Researcher: The target is the Mut7-C RNAse domain-containing protein from Aeropyrum.

Target sequence: MGRRGDKEIGEARFIVDSMLGSLAKWLRLMGYDTLYSRTYSDWQILRIAKSSGRIIVTRDRWLHSKARKMGLKSIYIESLSTEERLAELSAKAGLDLRLEPERSRCPICNGVLEPVDKEAVRDRVPEATYRVVDKFYVCTRCGKVYWEGAHWRNMRKTLEEAIKLSRLRRS

Starting minibinder: MAIELTREEAIALGFHMLANREMRRKLGLPDMDPESEALMSRLLDYIMALEDGETDADTFTIN

Backbone model:
């Protein structure tokens, strides 16, 4: 059920502790339904994980230990750099480290991104971008517009490094 | 000697301890001592059980 094709990639769902905001954004961009808020207390994280079956991702030893004692799914992140954290997550949760806009979720609000006709966003993107970019995506929840630009290419490089590190963790 | 807390007292203490722990983490301060962490964990278990309807206990006991 959750281990084949696109369904396997989209079936893991997370809730991330407040100290790992950048990792939460990465999970969303890689297509994983990921709850995150700077204002979630550890209590809220535990309650949401219990009611939803979401995997807790945390750098907090106590939260991890408590979640495990409650029978909840939890991944403890020890690494400090982005690349190492992504590699650690991939190894521990079997995540597919891919960045495909068609499958991405909004890094801001977790909404699903959908392709949109270029004409529909003409007034919502910089003129220079509009002229050279052919594919645009819009968040179905908050309406923010996204496209593959230099930032996206830099993120792919980060992911390539994480993949390399993930292979080293498996050896 | 046992100390009994009402539901309201146990809920308040549990969330106060959790908030204190969260603040320590944000400030980079040392973790609570193990005894305090164990008490906090028991209080949160009690609060969770109350919310889930798994206990009707009116008091929480500290030994």
């Amino acid at each position: 059920m959750g281990r084949r094709g696109d369904k396997e990639i989209g079936e893991a769902r997370f809730i991330v502790d407040s100290m790992l905001g950048s990792l939460a954004k990465w999970l969303r961009l890689m297509g994983y339904d990921t709850l995150y808020s700077r204002t979630y207390s550890d209590w809220q994280i535990l309650r949401i994980a219990k009611s939803s079956g979401r995997i807790i991702v945390t750098r907090d030893r106590w939260l991890h230990s408590k979640a495990r004692k409650m029978g909840l799914k939890s991944i403890y992140i020890e690494s400090l750099s982005t690349e190492e954290r992504l590699a650690e997550l991939s190894a521990k949760a079997g995540l597919d480290l891919r960045l495909e806009p068609e499958r991405s979720r909004c890094p801001i609000c977790n909404g699903v991104l959908e392709p949109v006709d270029k004409e529909a966003v003409r007034d919502r993107v910089p003129e220079a971008t509009y002229r050279v970019v052919d594919k645009f995506y819009v968040c179905t929840r908050c309406g923010k517009v996204y496209w593959e630009g230099a930032h996206w290419r830099n993120m792919r490089k980060t992911l390539e490094e994480a993949i390399k590190l993930s292979r080293l963790r498996r050896s | 000697m046992a100390i009994e807390l009402t539901r309201e007292e146990a809920i308040a203490l549990g969330f106060h301890m959790l908030a204190n722990r969260e603040m320590r983490r944000k400030l980079g301060l040392p973790d609570m001592d193990p005894e305090s962490e164990a008490l906090m964990s028991r209080l949160l278990d009690y609060i969770m059980a109350l919310e889930d309807g798994e206990t009707d206990a009116d008091t929480f006991t500290i030994n």

Every effect on binding described here comes from computation on modelled structures, not from experiment.

What happens with the binder edits Leu44Arg and Asp45Glu?

Modeller: The design underperforms badly in silico, with no reliable placement on the target. In the starting sequence, Leu44 on the second helix lies against target Trp43 and Trp62, while Asp45 forms a salt bridge with target Lys66. Burying a charge between the tryptophans may be costly, though the edits cannot be judged separately.

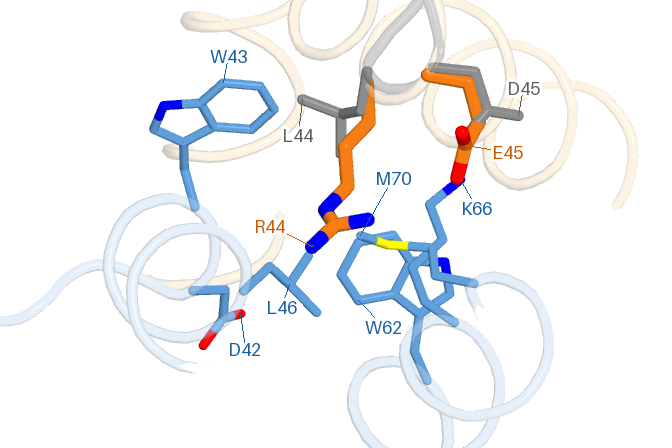
Leu44Arg and Asp45Glu, laid onto the earlier pose near target Trp43, Trp62 and Lys66, with old side chains gray, new ones orange and target residues blue. In every panel, a dashed line is a polar contact in that particular model; the discussion ignores those that don't recur across predictions.

Researcher: And Phe15Met, Arg21Ala, Leu44Val and Asp45Leu together?

Modeller: They are predicted to be very harmful, leaving the binding mode uncertain. On the first helix, Phe15 normally touches target Trp43, and Arg21 pairs with target Asp42 and Asp60. Changing these along with Leu44 and Asp45 probably removes too much nonpolar contact and charge pairing at once.

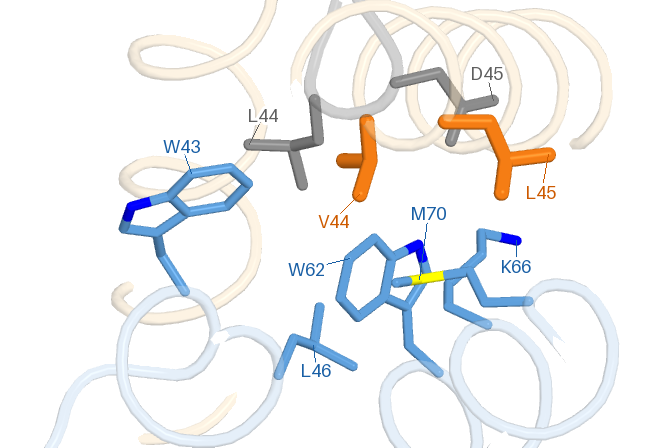
Leu44Val and Asp45Leu near target Trp43, Trp62 and Lys66.

Researcher: What about Arg21Tyr alone?

Modeller: The modelled interface improves, and this becomes the parent sequence. Arginine made two salt bridges and touched target Trp62. Tyrosine gives up the bridges but rests against target Asp60 and Trp62, hydrogen bonding to Asp60 and the Trp62 backbone. A ring with a polar tip seems to suit this partly aromatic, partly acidic spot. Binder Ser41 also shifts its hydrogen bonding toward Trp62.

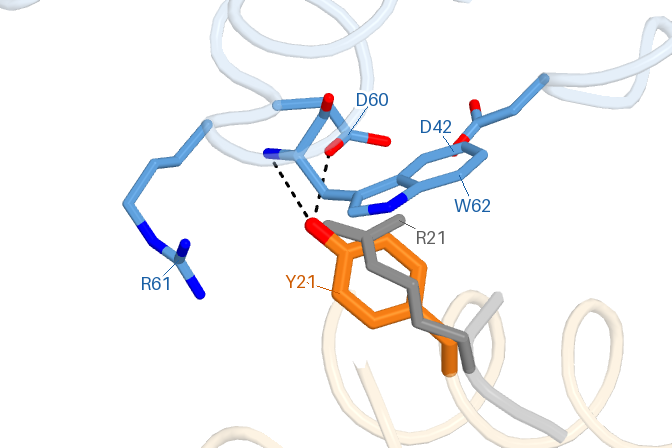
Arg21Tyr beside target Asp42, Asp60 and Trp62.

Researcher: How does Met23Ala fare?

Modeller: It is predicted to be harmless but no better, so the parent sequence stays. Neither side chain at this first-helix position keeps in contact with the target, which probably explains the tolerance.

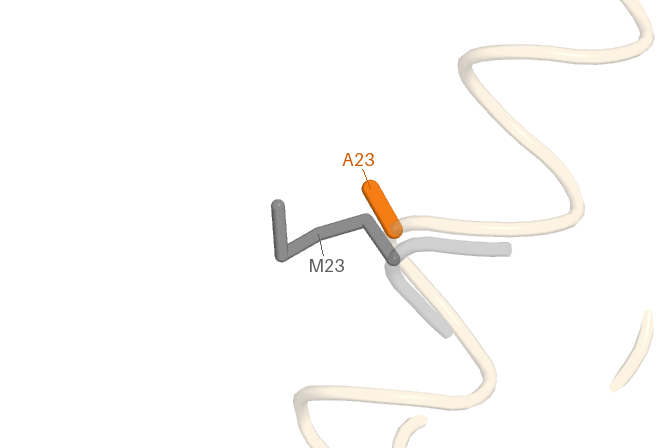
Met23Ala, with no target residue close enough to draw.

Researcher: What do Ala2Pro, Tyr21Arg, Ile47Ala and Met48Ile do?

Modeller: The modelled interface deteriorates sharply, and no dependable pose emerges. Ala2 lies in a loop outside the interface, and Arg21 was compatible with the starting pose. That casts suspicion, without proof, on the second helix, where Ile47 covers target Trp43 and Met48 reaches target Trp43, Arg47 and Met70. Shorter side chains may leave gaps there.

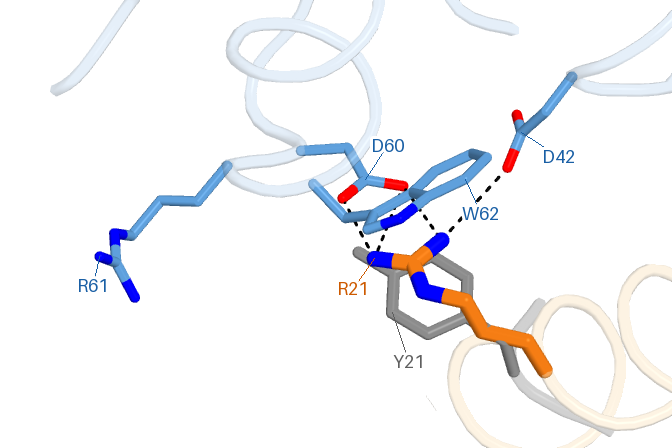
Tyr21Arg beside target Asp42, Asp60 and Trp62.

Researcher: And Asn20Ser?

Modeller: The modelled interface is essentially unchanged, and the edit is not kept. Neither residue engages the target steadily. A salt bridge between binder Arg25 and target Asp17 disappears at no apparent cost.

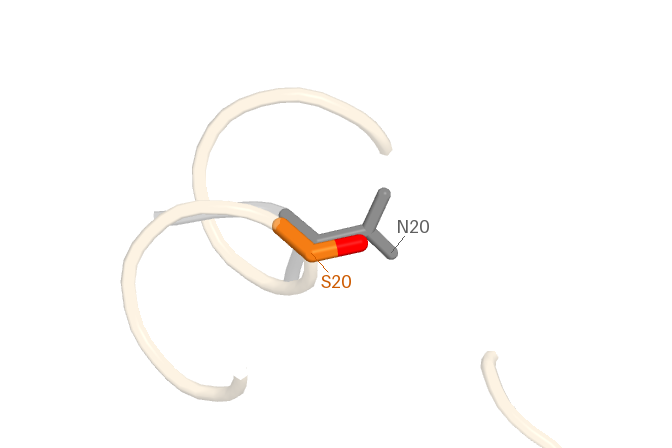
Asn20Ser, with no target residue within drawing range.

Researcher: What comes of Phe15Tyr, Ser41Glu, Met48Glu and Asp52Asn?

Modeller: This design underperforms the parent sequence by far in silico and cannot be placed with confidence. Binder Ser41 had hydrogen bonded to target Trp62, and Asp52 had paired with target Arg47 and Lys50. Neutralizing Asp52, or bringing polar groups to positions 15 and 48 beside target Trp43, could each contribute.

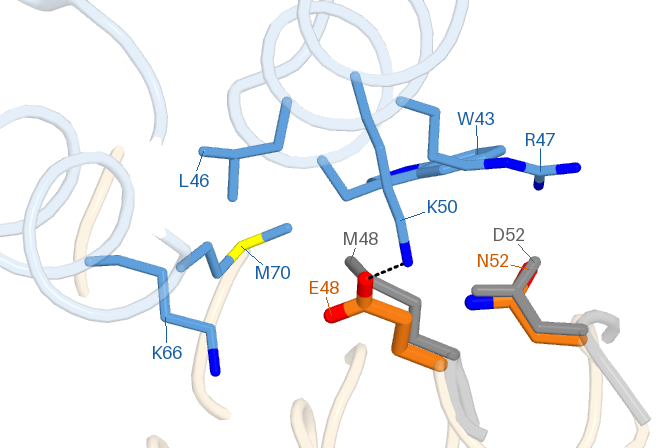
Met48Glu and Asp52Asn near target Trp43, Arg47, Lys50 and Met70.

Researcher: How about Met40Trp?

Modeller: That single edit is predicted to be severely harmful. Met40, on the second helix, nestles against target Trp62, whereas the variant has no trustworthy pose. A bulky, rigid ring presumably cannot fit where the flexible methionine does.

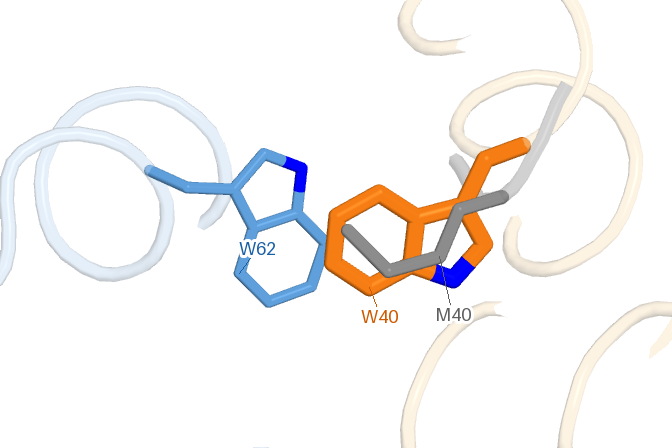
Met40Trp next to target Trp62.

Researcher: And Arg25Leu, Ser41Arg, Leu44Arg and Glu51Arg?

Modeller: The modelled interface deteriorates drastically, with no convincing arrangement of the chains. Binder Arg25 had formed salt bridges with target Asp17 and Asp60, and Glu51 with target Arg47. The edits remove those pairings and add positive charge to the helix facing the target's basic residues. Repulsion is plausible, but no one edit can be blamed.

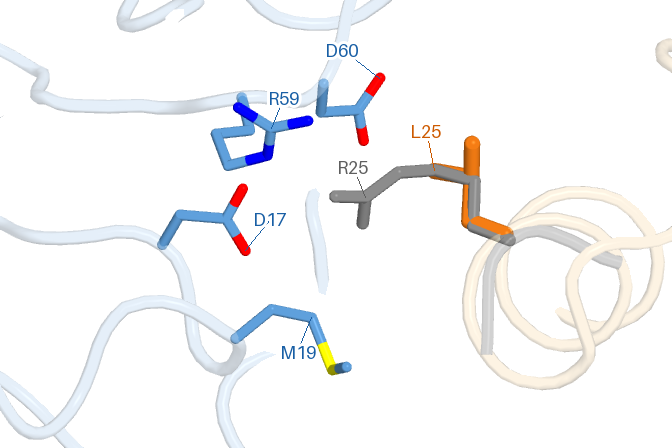
Arg25Leu, laid onto the earlier pose near target Asp17, Met19 and Asp60.

Researcher: What about Asn20Ser, Met23Ala, Glu37Lys and Ala38Glu?

Modeller: Together they outperform the parent sequence in silico, and all four are carried forward. On the second helix, Lys37 keeps the contact with target Trp62 but loses glutamate's salt bridge to target Arg61, while Glu38 just grazes target Lys69. Binder Ser41 trades its hydrogen bond to Trp62 for one to target Lys66, and Tyr21 loses its bond to the Trp62 backbone. The first two edits made no difference singly, which hints at the other pair, but the contacts offer no clear explanation.

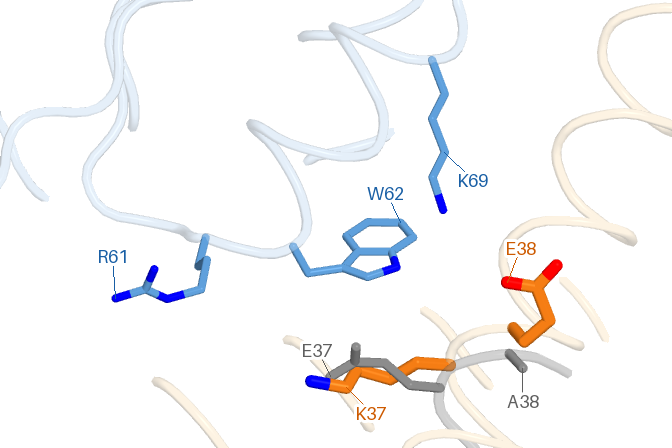
Glu37Lys and Ala38Glu near target Arg61, Trp62 and Lys69.

Researcher: What does Ser41Asp do in the binder?

Modeller: It is predicted to be harmful and is dropped. Aspartate replaces serine's side-chain hydrogen bond to target Lys66 with salt bridges to Lys66 and Lys69. However, binder Lys37 loses touch with target Trp62, and Glu51 with target Trp43. The new charge pairs may not repay those losses or the cost of shedding water.

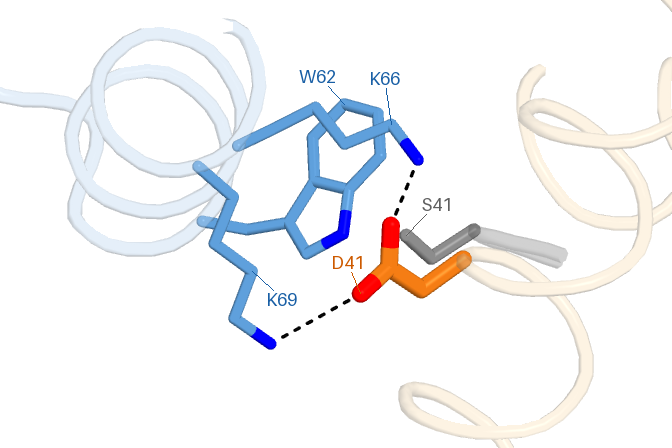
Ser41Asp near target Trp62, Lys66 and Lys69.

Researcher: And Glu51Pro?

Modeller: The design underperforms heavily in silico. Glu51 formed a salt bridge with target Arg47 and touched target Trp43, while proline holds neither contact. Neighbouring Asp52 also loses its bridge to Arg47. Proline lacks the backbone hydrogen a helix needs, so it may distort this end of the second helix.

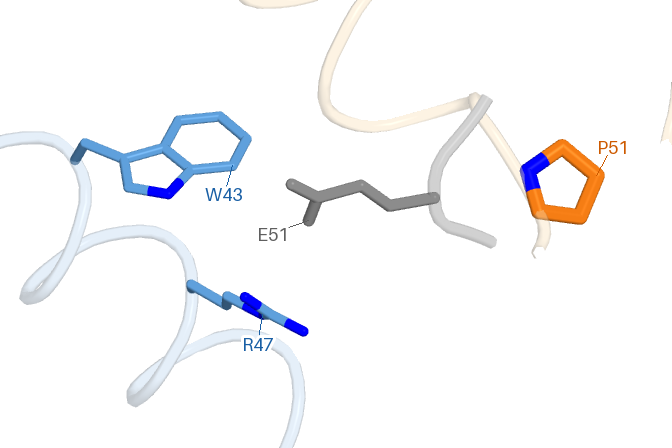
Glu51Pro near target Trp43 and Arg47.

Researcher: How do Ala2Ser and Lys26Glu fare?

Modeller: They are predicted to be helpful, giving a new parent sequence. Neither position contacts the target steadily, before or after. Binder Arg25 gains a contact with target Met19 and a salt bridge with target Asp42, while Glu51 slips off target Trp43. The effect may be indirect, and neither edit can take the credit alone.

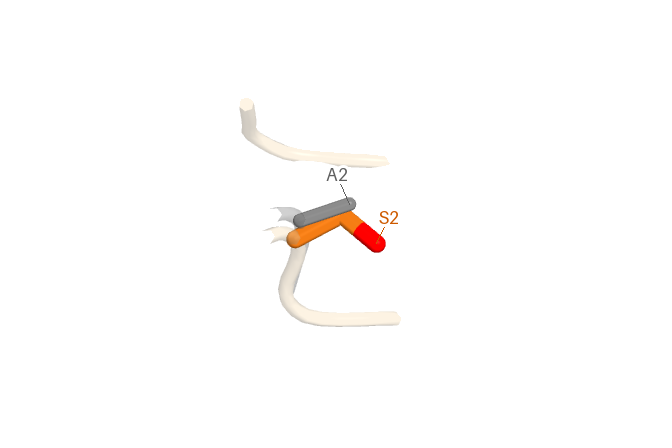
Ala2Ser, with no target residue near enough to draw.

Researcher: What about Ile47Val with Asp52Gly?

Modeller: The modelled interface deteriorates, so neither is kept. Valine still meets target Trp43, but glycine loses both of aspartate's salt bridges, to target Arg47 and Lys50. That loss is the more obvious suspect, although the smaller valine could contribute.

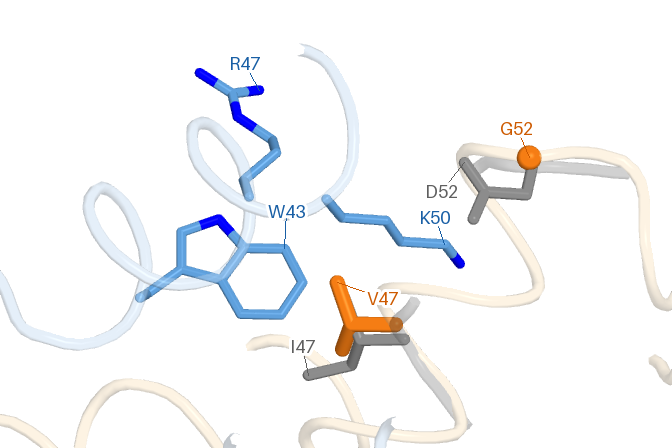
Ile47Val and Asp52Gly near target Trp43, Arg47 and Lys50.

Researcher: And Glu22Lys with Asp45Glu?

Modeller: In silico, the pair greatly underperforms the parent sequence and yields no credible pose. Binder Glu22, on the first helix, lies against target Ser41 and Asp42 and hydrogen bonds to the Asp42 backbone, despite their like charges. Lysine would remove that repulsion but could not accept such a bond. Asp45Glu may also upset the pairing with target Lys66, though it never appears alone.

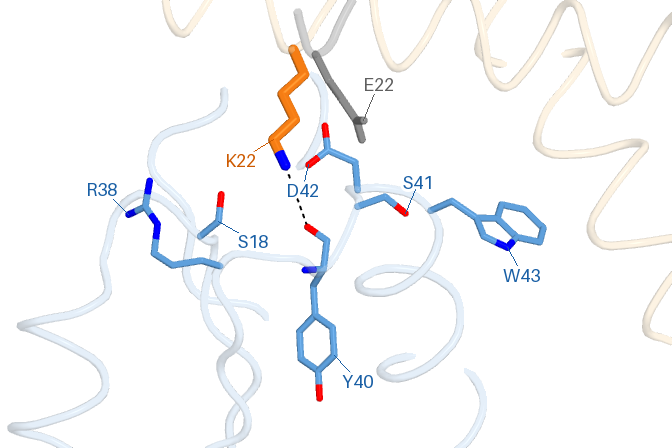
Glu22Lys near target Ser41, Asp42 and Trp43.

Researcher: What happens with Glu51Gln?

Modeller: It is predicted to be harmless, with no gain, so Glu51 stays. Glutamine replaces the salt bridge to target Arg47 with a hydrogen bond and touches target Trp43. The charge thus seems dispensable, suggesting that proline's problem was its shape or its loss of contact.

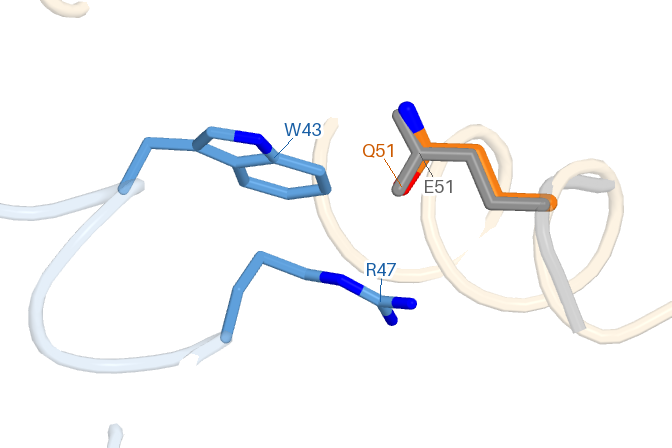
Glu51Gln near target Trp43 and Arg47.

Researcher: Which design is best overall?

Modeller: The one carrying Ala2Ser, Asn20Ser, Arg21Tyr, Met23Ala, Lys26Glu, Glu37Lys and Ala38Glu. It far outperforms the starting sequence in silico, with a confidently predicted interface.

Final sequence: MSIELTREEAIALGFHMLASYEARRELGLPDMDPESKELMSRLLDYIMALEDGETDADTFTIN

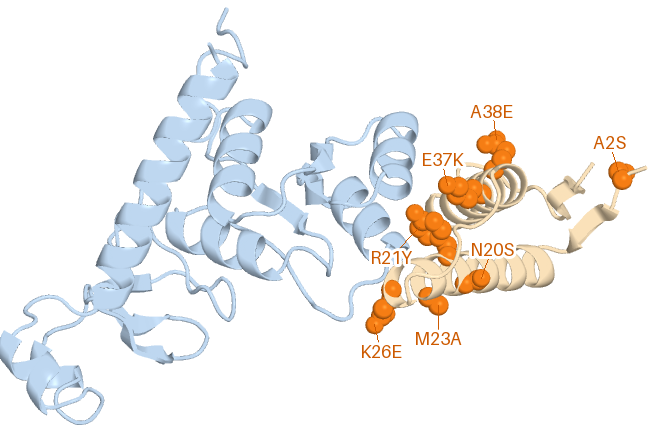
The final complex, with the target pale blue, the binder pale orange and side chains that differ from the start as orange spheres.

Researcher: So what does this target want from a binder?

Modeller: The predictions favor close-fitting nonpolar side chains around target Trp43 and Trp62, supplied by binder Phe15, Leu18, Met40, Leu44, Ile47 and Met48. At position 21, they prefer tyrosine to arginine against target Asp60 and Trp62.

Around that core, the best design has Arg25 pairing with target Asp42 and Asp60, and Glu22 bonding to the Asp42 backbone. Binder Ser41 and Asp45 engage target Lys66, and Asp52 pairs with target Arg47 and Lys50. Position 51 accepts glutamate or glutamine, while positions 20 and 23 tolerate smaller residues.

The predictions argue against tryptophan at 40, aspartate at 41 and proline at 51. Charging or shrinking the nonpolar core and removing the acid at 52 also look unfavorable, though that evidence comes only from combined edits.